Side-chain swaps in a minibinder against YicC

The target was protein YicC from Gammaproteobacteria, possibly a single domain of it: MIRSMTAYARREIKGEWGSATWEMRSVNQRYLETYFRLPEQFRSLEPVVRERIRTRLTRGKVECMLRF

The starting design was a 94-residue minibinder: HYPKFDFDKAKNENKKKFKEKFGEDIEPSGVFDEDNRIFIMLGLRPDSDDLPIMGFKQKKDGSLDFLGSGILKNAEDFAKMFEEVLDEFIKLNQ

Computed backbone of the complex, before any changes:
């Protein structure tokens, strides 16, 4: 049984305008690989988020999405 | 089944509402989420970190329902929210 094979988490911020959600998904992999799906207006977040993941995780194919 | 989303039409039709709420000197941009059928209008300001935002939901007939508006701290709010999701991700999966 591989603990990181189907990892998932999400966090939502709500407002009168609707909501925004960060989602993280990963599958088991020997090395850390990070992918992003962000709207253009939030592209500047990618380096910050990538560094935070790199300091906290050692392995996995990780996909991060900011969705509305 | 949803109609094809016309991004420019949606932005142009709602631009006046955006400018009336947040200021005439703001030129809005937009984001469309195809899965949720959510259209978000955002206002960039040269001298501000604040991010005016309006949300709309596309209905099956193609029209947009206005959800509401607000002002976010651009990257800071979303970066802070990410730390929370990362903490949860690690807690649940490691």
């Amino acid at each position: 049984m591989i603990r990181s094979m189907t990892a998932y988490a999400r966090r939502e911020i709500k407002g009168e305008w609707g909501s925004a959600t960060w989602e993280m998904r990963s599958v088991n992999q020997r090395y850390l690989e990070t992918y992003f799906r962000l709207p253009e207006q939030f592209r500047s977040l990618e380096p910050v988020v990538r560094e935070r993941i790199r300091t906290r995780l050692t392995r996995g194919k990780v996909e991060c999405m900011l969705r509305f | 089944h949803y109609p094809k989303f016309d991004f420019d039409k949606a932005k142009n039709e709602n631009k006046k509402k955006f400018k009336e709420k947040f200021g005439e000197d703001i030129e809005p941009s937009g984001v469309f989420d195809e899965d949720n059928r959510i259209f978000i209008m955002l206002g960039l300001r040269p001298d501000s970190d604040d991010l005016p935002i309006m949300g709309f939901k596309q209905k099956k007939d193609g029209s947009l329902d206005f959800l509401g508006s607000g002002i976010l701290k651009n990257a800071e709010d979303f970066a802070k929210m990410f730390e929370e999701v990362l903490d949860e991700f690690i807690k649940l999966n490691q």

All structures were modeled, and every effect on binding is a prediction rather than a measurement.

Swapping binder methionine 54 to alanine probably made no difference to predicted binding. Both side chains, on strand 3, only grazed target Trp17, so there was apparently little to lose. The starting design remained the incumbent, the best so far and the parent of the next mutant.

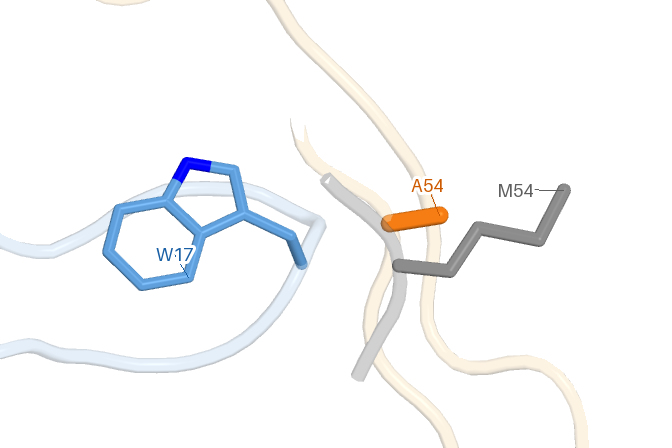
Methionine 54 to alanine beside target Trp17, with the old side chain gray, the new one orange and the target blue. Dashes in these pictures mark polar contacts in a single prediction; the text counts only contacts that most of the models share.

A mutant combining isoleucine 38 to valine, serine 69 to threonine and glutamate 83 to leucine was predicted to bind about as well as the incumbent. On helix 2, Leu83 still lay against target Arg52 but could not form the glutamate's salt bridge. Val38 gained packing on target Phe68, and Thr69 stayed peripheral. The bridge was either dispensable or compensated for.

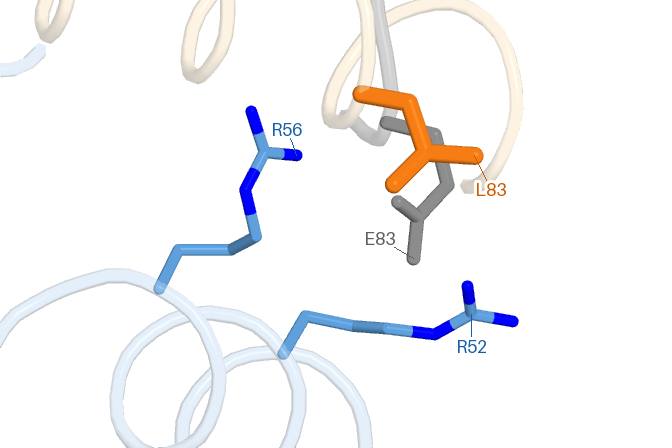
Glutamate 83 to leucine, with target Arg52 and Arg56.

The binder carrying serine 69 to glycine, phenylalanine 89 to methionine and leucine 92 to alanine was expected to grip the target about as tightly. On helix 2, Met89 kept the ring's contacts with target Ala7, Met24 and Ser26 but gave up Tyr8, Ala9 and Leu57. The other swaps affected marginal contacts. A flexible hydrophobic side chain seemed an adequate substitute at 89.

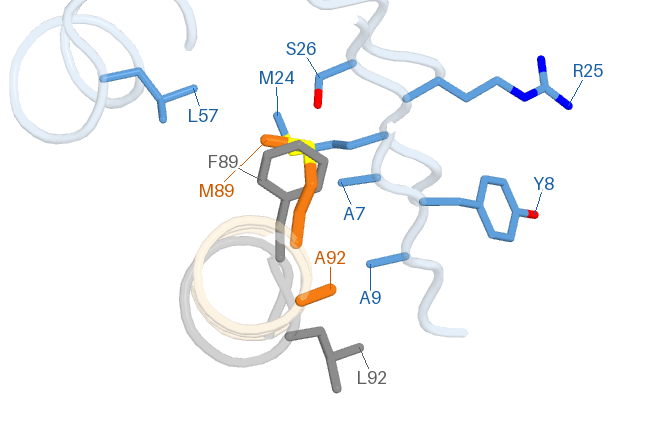
Phenylalanine 89 to methionine and leucine 92 to alanine, with target Ala7, Tyr8, Met24 and Ser26.

Predicted binding after glycine 68 to glutamine, phenylalanine 89 to leucine and isoleucine 90 to tyrosine was greatly reduced. In the incumbent, Gly68 made a backbone hydrogen bond with target Glu16, Phe89 covered the target strands around Ala7 and Met24, and Ile90 met target Arg56 and Leu57. The mutant could not be placed reliably, leaving the responsible swap unidentified.

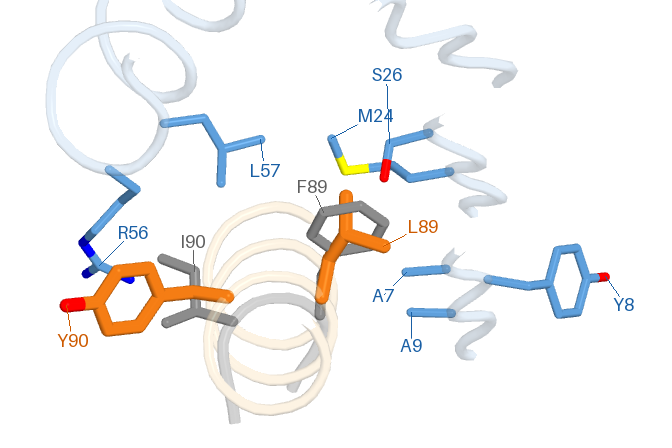
Phenylalanine 89 to leucine and isoleucine 90 to tyrosine, with target Ala7, Met24, Arg56 and Leu57.

With alanine 75 to glutamate, valine 85 to leucine and glutamate 88 to leucine, all on helix 2, computed binding held steady. Leu85 occupied the valine's patch, which included target Ala9, Trp22 and Met24, suggesting room for a slightly larger aliphatic group. Leu88 forfeited the salt bridge to target Arg11, and Glu75 only brushed target Leu45.

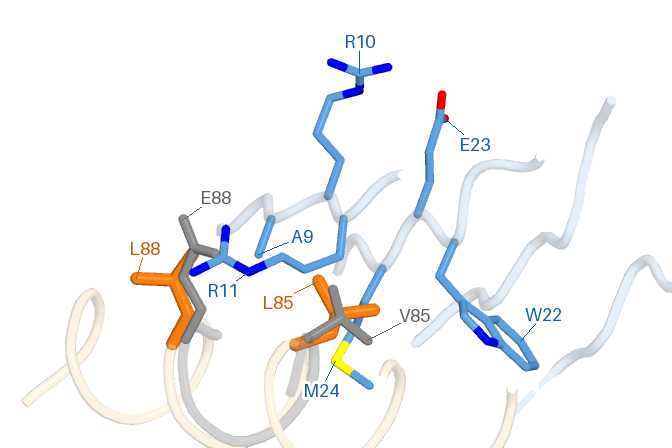
Valine 85 to leucine and glutamate 88 to leucine, with target Ala9, Arg11, Trp22 and Met24.

Modeling suggested that leucine 72 to phenylalanine with glutamate 88 to serine loosened binding. Leu72, on strand 4, had rested on target Trp17, while Glu88 had touched target Ala9 and paired with Arg11. No dependable pose emerged for the mutant. Because the previous mutant had tolerated losing that salt bridge, its removal alone seemed an incomplete explanation.

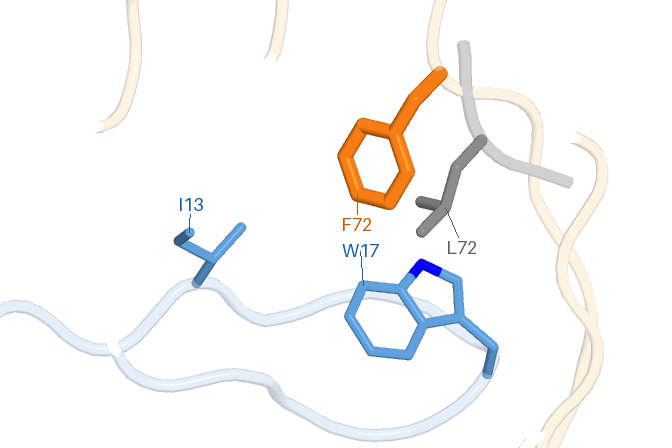
Leucine 72 to phenylalanine, with target Ile13 and Trp17.

Swapping alanine 75 to glutamate, glutamate 88 to aspartate and asparagine 93 to methionine was predicted to improve binding. Glu75 now hydrogen-bonded to target Ser44 and packed against Leu45. The shorter Asp88 left target Ala9 but kept the Arg11 salt bridge, and Met93 offered target Ala7 a more hydrophobic partner. Glu75 had not formed these contacts in the earlier neutral mutant, and no swap could be credited alone. All three were carried forward in the new incumbent.

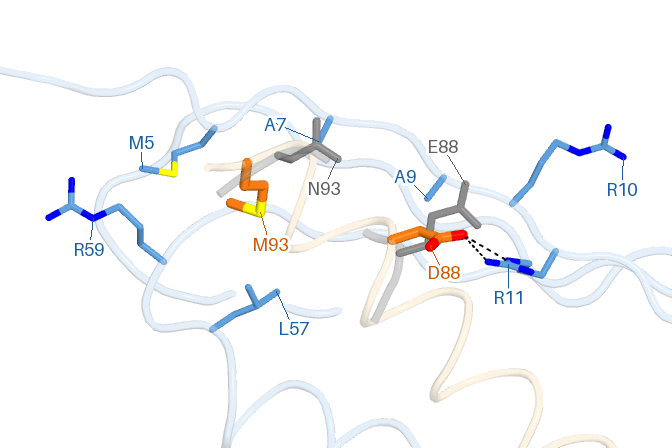
Asparagine 93 to methionine and glutamate 88 to aspartate, with target Ala7, Ala9, Arg11 and Leu57.

The mutant with leucine 44 to lysine and asparagine 74 to isoleucine was compared with this incumbent, and its predicted binding was better. Asn74, early in helix 2, had scarcely reached target Phe42, whereas Ile74 packed against both Phe42 and Leu45. Lys44 preserved its loop's contact with target Gln41. Covering the hydrophobic patch was a plausible source of the gain, although the swaps were not separated. Both entered the incumbent.

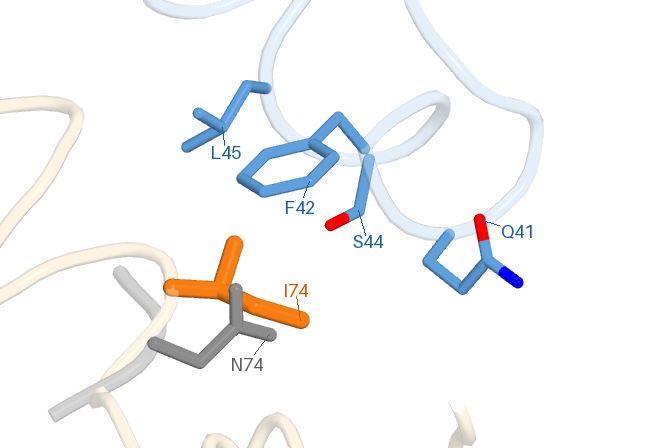
Asparagine 74 to isoleucine, with target Gln41, Phe42, Ser44 and Leu45.

The leucine 72 to tyrosine form was modeled as holding the target about as tightly as the incumbent. Tyr72 retained packing on target Trp17 and added a hydrogen bond to it. The cost of removing water from the polar groups may have offset that bond, and the leucine was kept.

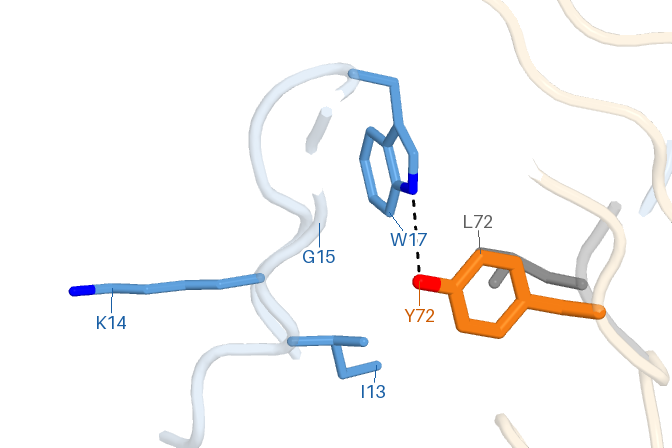
Leucine 72 to tyrosine, with target Ile13, Lys14, Gly15 and Trp17.

Expected binding after phenylalanine 78 to leucine and leucine 92 to tyrosine was essentially unchanged. Leu78, on helix 2, kept target Phe42 and the backbone hydrogen bond to Trp22, but no longer reached Ile13, Leu66 or Phe68. Tyr92 gained packing on target Ala7, which may have compensated for the smaller side chain at 78.

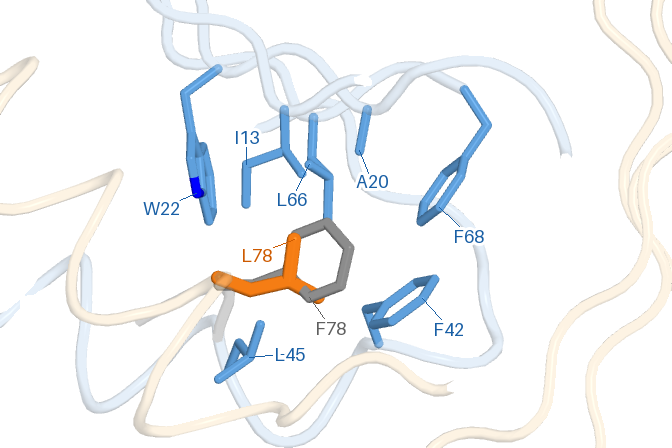
Phenylalanine 78 to leucine, with target Ile13, Trp22, Phe42, Leu66 and Phe68.

With phenylalanine 82 to methionine, phenylalanine 89 to glutamate and isoleucine 90 to lysine, predicted binding weakened sharply. Phe82 had sat among target Trp22, Met24, Val49, Ile53 and Cys64. In a shifted pose, Met82 kept Met24 and Ile53 but otherwise met Arg56 and Leu57. Glu89 exchanged broad packing for a hydrogen bond to target Ser26, and Lys90 found no stable partner. Charges on this hydrophobic face of helix 2 probably contributed, as might the loss of the ring at 82.

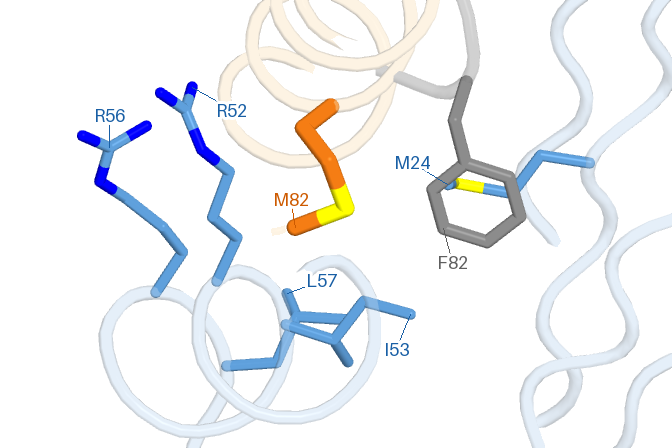
Phenylalanine 82 to methionine near target Met24, Ile53, Arg56 and Leu57, with the old binder laid onto the new pose.

The modeled complex suggested that leucine 42 to asparagine, leucine 86 to aspartate and phenylalanine 89 to lysine loosened binding greatly. The binder shifted, Asp86 lost the leucine's contacts with target Met24, Arg52 and Arg56, and Lys89 retained only target Ala7. On strand 2, Asn42 touched target Phe42 in place of Gln41 and Phe68. Despite the nearby arginines, position 86 appeared better served by nonpolar bulk than by negative charge, though its effect was not isolated.

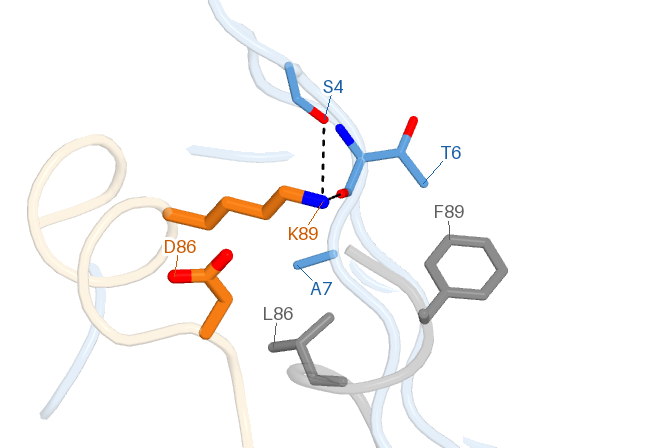
Phenylalanine 89 to lysine and leucine 86 to aspartate, with target Ser4, Thr6 and Ala7 and the old binder superimposed on the new pose.

Isoleucine 38 to valine, this time alone, probably had no effect on computed binding. Either residue on strand 2 made only glancing contact with target Trp17, so the missing methyl group seemed unimportant.

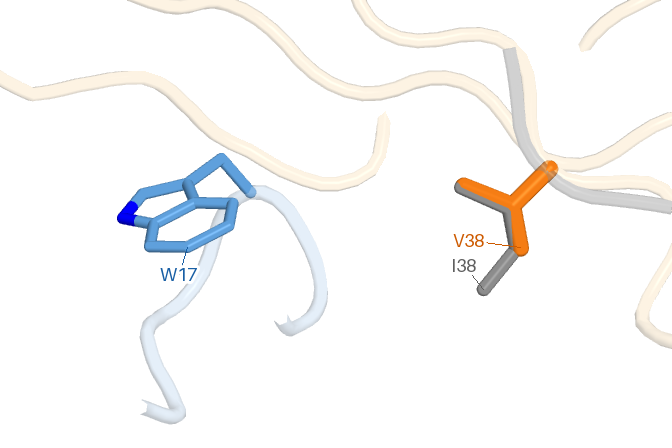
Isoleucine 38 to valine, with target Trp17.

The mutant bearing valine 31 to threonine, isoleucine 40 to serine and leucine 86 to alanine was predicted to bind far worse than the incumbent. Val31 and Ile40, on strands 1 and 2, had covered target Phe68, with Ile40 also reaching Trp17, while Leu86 had lain against target Met24, Arg52 and Arg56. The mutant had no trustworthy pose to inspect. Stripping nonpolar surface from both sheet and helix was a likely cause.

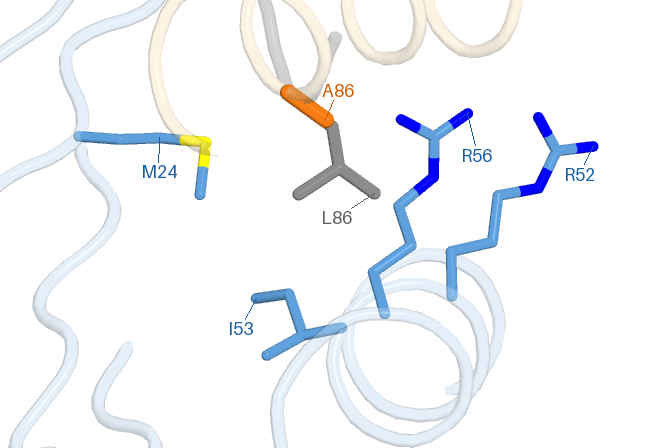
Leucine 86 to alanine, with target Met24, Arg52, Ile53 and Arg56.

The binder with leucine 72 to phenylalanine and isoleucine 74 to histidine was expected to grip much less tightly. Phe72 still rested on target Trp17, but the more polar His74 lost target Phe42 and Leu45 and merely skimmed Gln41 and Ser44. This fitted a preference for a hydrophobic residue at 74. However, Phe72 had also appeared in an earlier losing mutant and could have shared the blame, even though tyrosine was tolerated there.

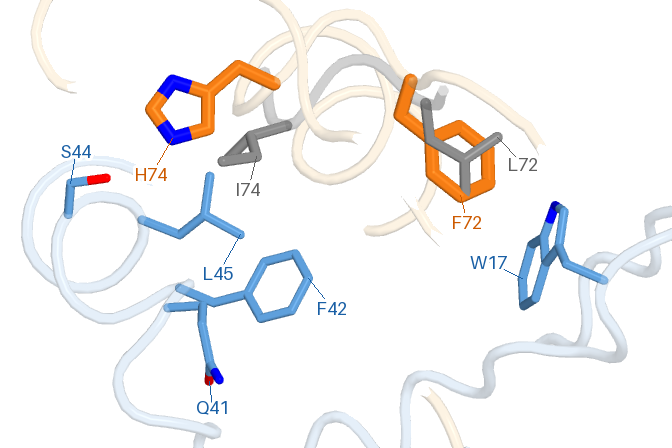
Isoleucine 74 to histidine and leucine 72 to phenylalanine, with target Trp17, Gln41, Phe42, Ser44 and Leu45.

With aspartate 87 to asparagine, modeled binding held steady. The salt bridge from helix 2 to target Arg56 became a hydrogen bond, suggesting that a neutral polar partner served this arginine about as well as a charged one.

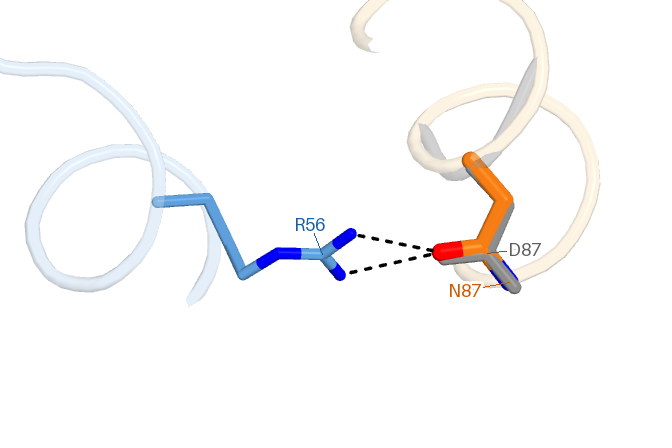
Aspartate 87 to asparagine, with target Arg56.

Modeling indicated that leucine 42 to isoleucine, phenylalanine 78 to tyrosine and methionine 81 to tyrosine loosened binding severely. Ile42 kept the leucine's contacts. Tyr78 lost target Phe68, and Tyr81 held target Ile13 but lost Arg11, Glu12 and Trp22. Binder Ile74 also parted from target Phe42. An added hydroxyl at 78 or a rigid ring at 81 may have kept helix 2 from seating closely.

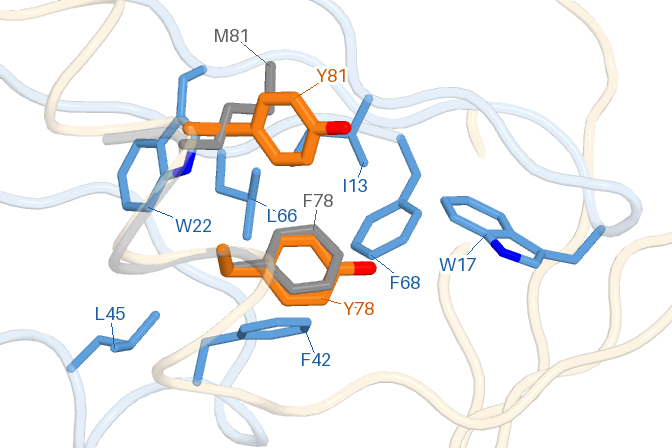
Phenylalanine 78 to tyrosine and methionine 81 to tyrosine, with target Ile13, Trp22, Phe42, Leu66 and Phe68.

Proline 52 to leucine was predicted to improve binding. Neither residue, on strand 3, had a persistent target contact, although packing on target Phe68 passed from binder Ile53 to Leu51. The contacts did not clearly explain the gain. Proline restricts the backbone and lacks an amide hydrogen, so its removal may have allowed a more regular strand. The swap joined the incumbent.

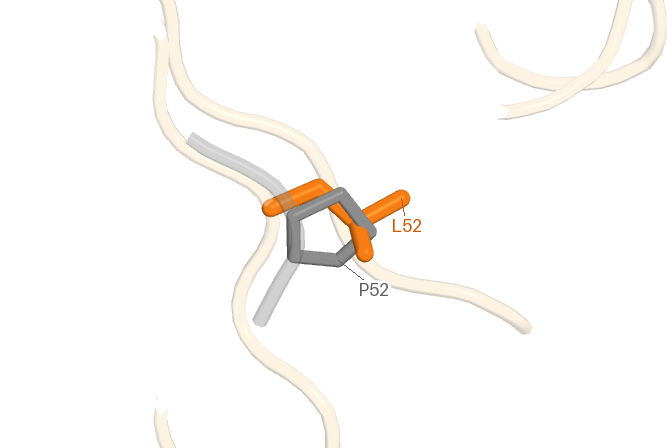
Proline 52 to leucine, with no target residue near enough to be drawn.

The mutant pairing leucine 72 to tyrosine with leucine 92 to phenylalanine was judged equivalent to the incumbent in predicted binding. Tyr72 again added a hydrogen bond to target Trp17, and Phe92 packed on target Ala7, whereas the leucine had only grazed Tyr8 and Ala9. The added contacts brought no evident benefit, and neither swap was kept.

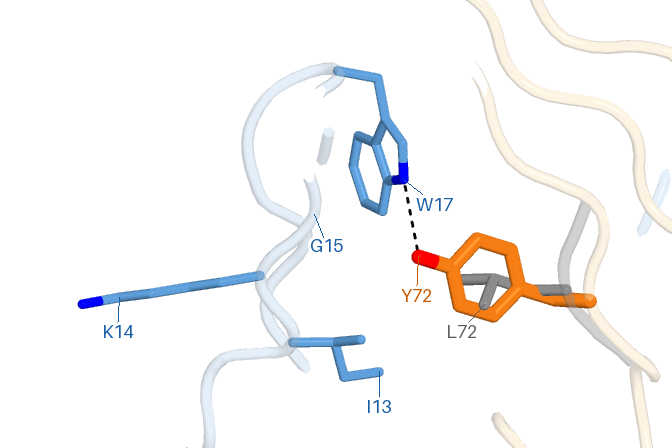
Leucine 72 to tyrosine, shown with target Ile13, Lys14, Gly15 and Trp17.

The best design overall combined leucine 44 to lysine, proline 52 to leucine, asparagine 74 to isoleucine, alanine 75 to glutamate, glutamate 88 to aspartate and asparagine 93 to methionine. Its interface was modeled with confidence, and it was predicted to bind far better than the starting design.

Its sequence was: HYPKFDFDKAKNENKKKFKEKFGEDIEPSGVFDEDNRIFIMLGKRPDSDDLLIMGFKQKKDGSLDFLGSGILKIEEDFAKMFEEVLDDFIKLMQ

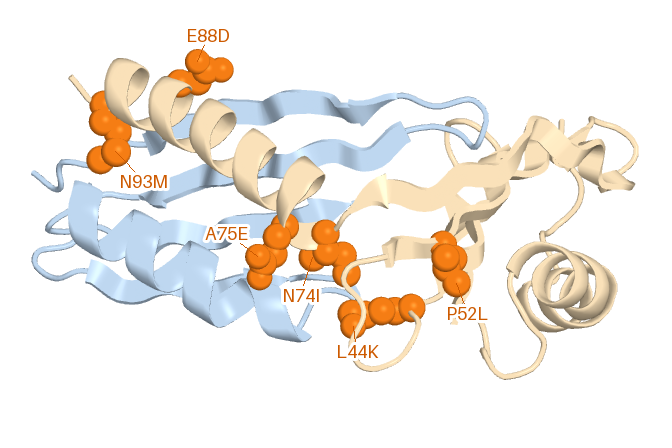
The final complex, with the target pale blue, the binder pale orange and the side chains that differ from the start as orange spheres.

The predictions favored a binder with a continuous hydrophobic face on helix 2. Ile74 covered target Phe42 and Leu45, while Phe78, Met81, Phe82 and Val85 clustered around target Trp22. Leu86, Phe89, Ile90 and Met93 extended that face across target Met24 and Leu57. The binder's sheet supplied further nonpolar contacts, with Val31, Ile40, Leu42 and Leu51 on target Phe68, and Ile40, Ile53, Leu67 and Leu72 on target Trp17. Within that sheet, leucine was preferred to proline at 52.

Along the helix edge, acidic binder residues 83, 84, 87 and 88 paired with target Arg11, Arg52 and Arg56, although the individual salt bridges from 83, 87 and 88 appeared replaceable. Leucine at 78 or 85 and methionine at 89 were tolerated in combination with other swaps, while tyrosine at 72 and aromatic residues at 92 offered no net gain. The predictions disfavored combinations that put charges at 86, 89 or 90, small or polar residues at 31, 40, 42 or 86, phenylalanine at 72, histidine at 74, glutamine at 68, or tyrosine at 78, 81 or 90, though none of those swaps was tested alone.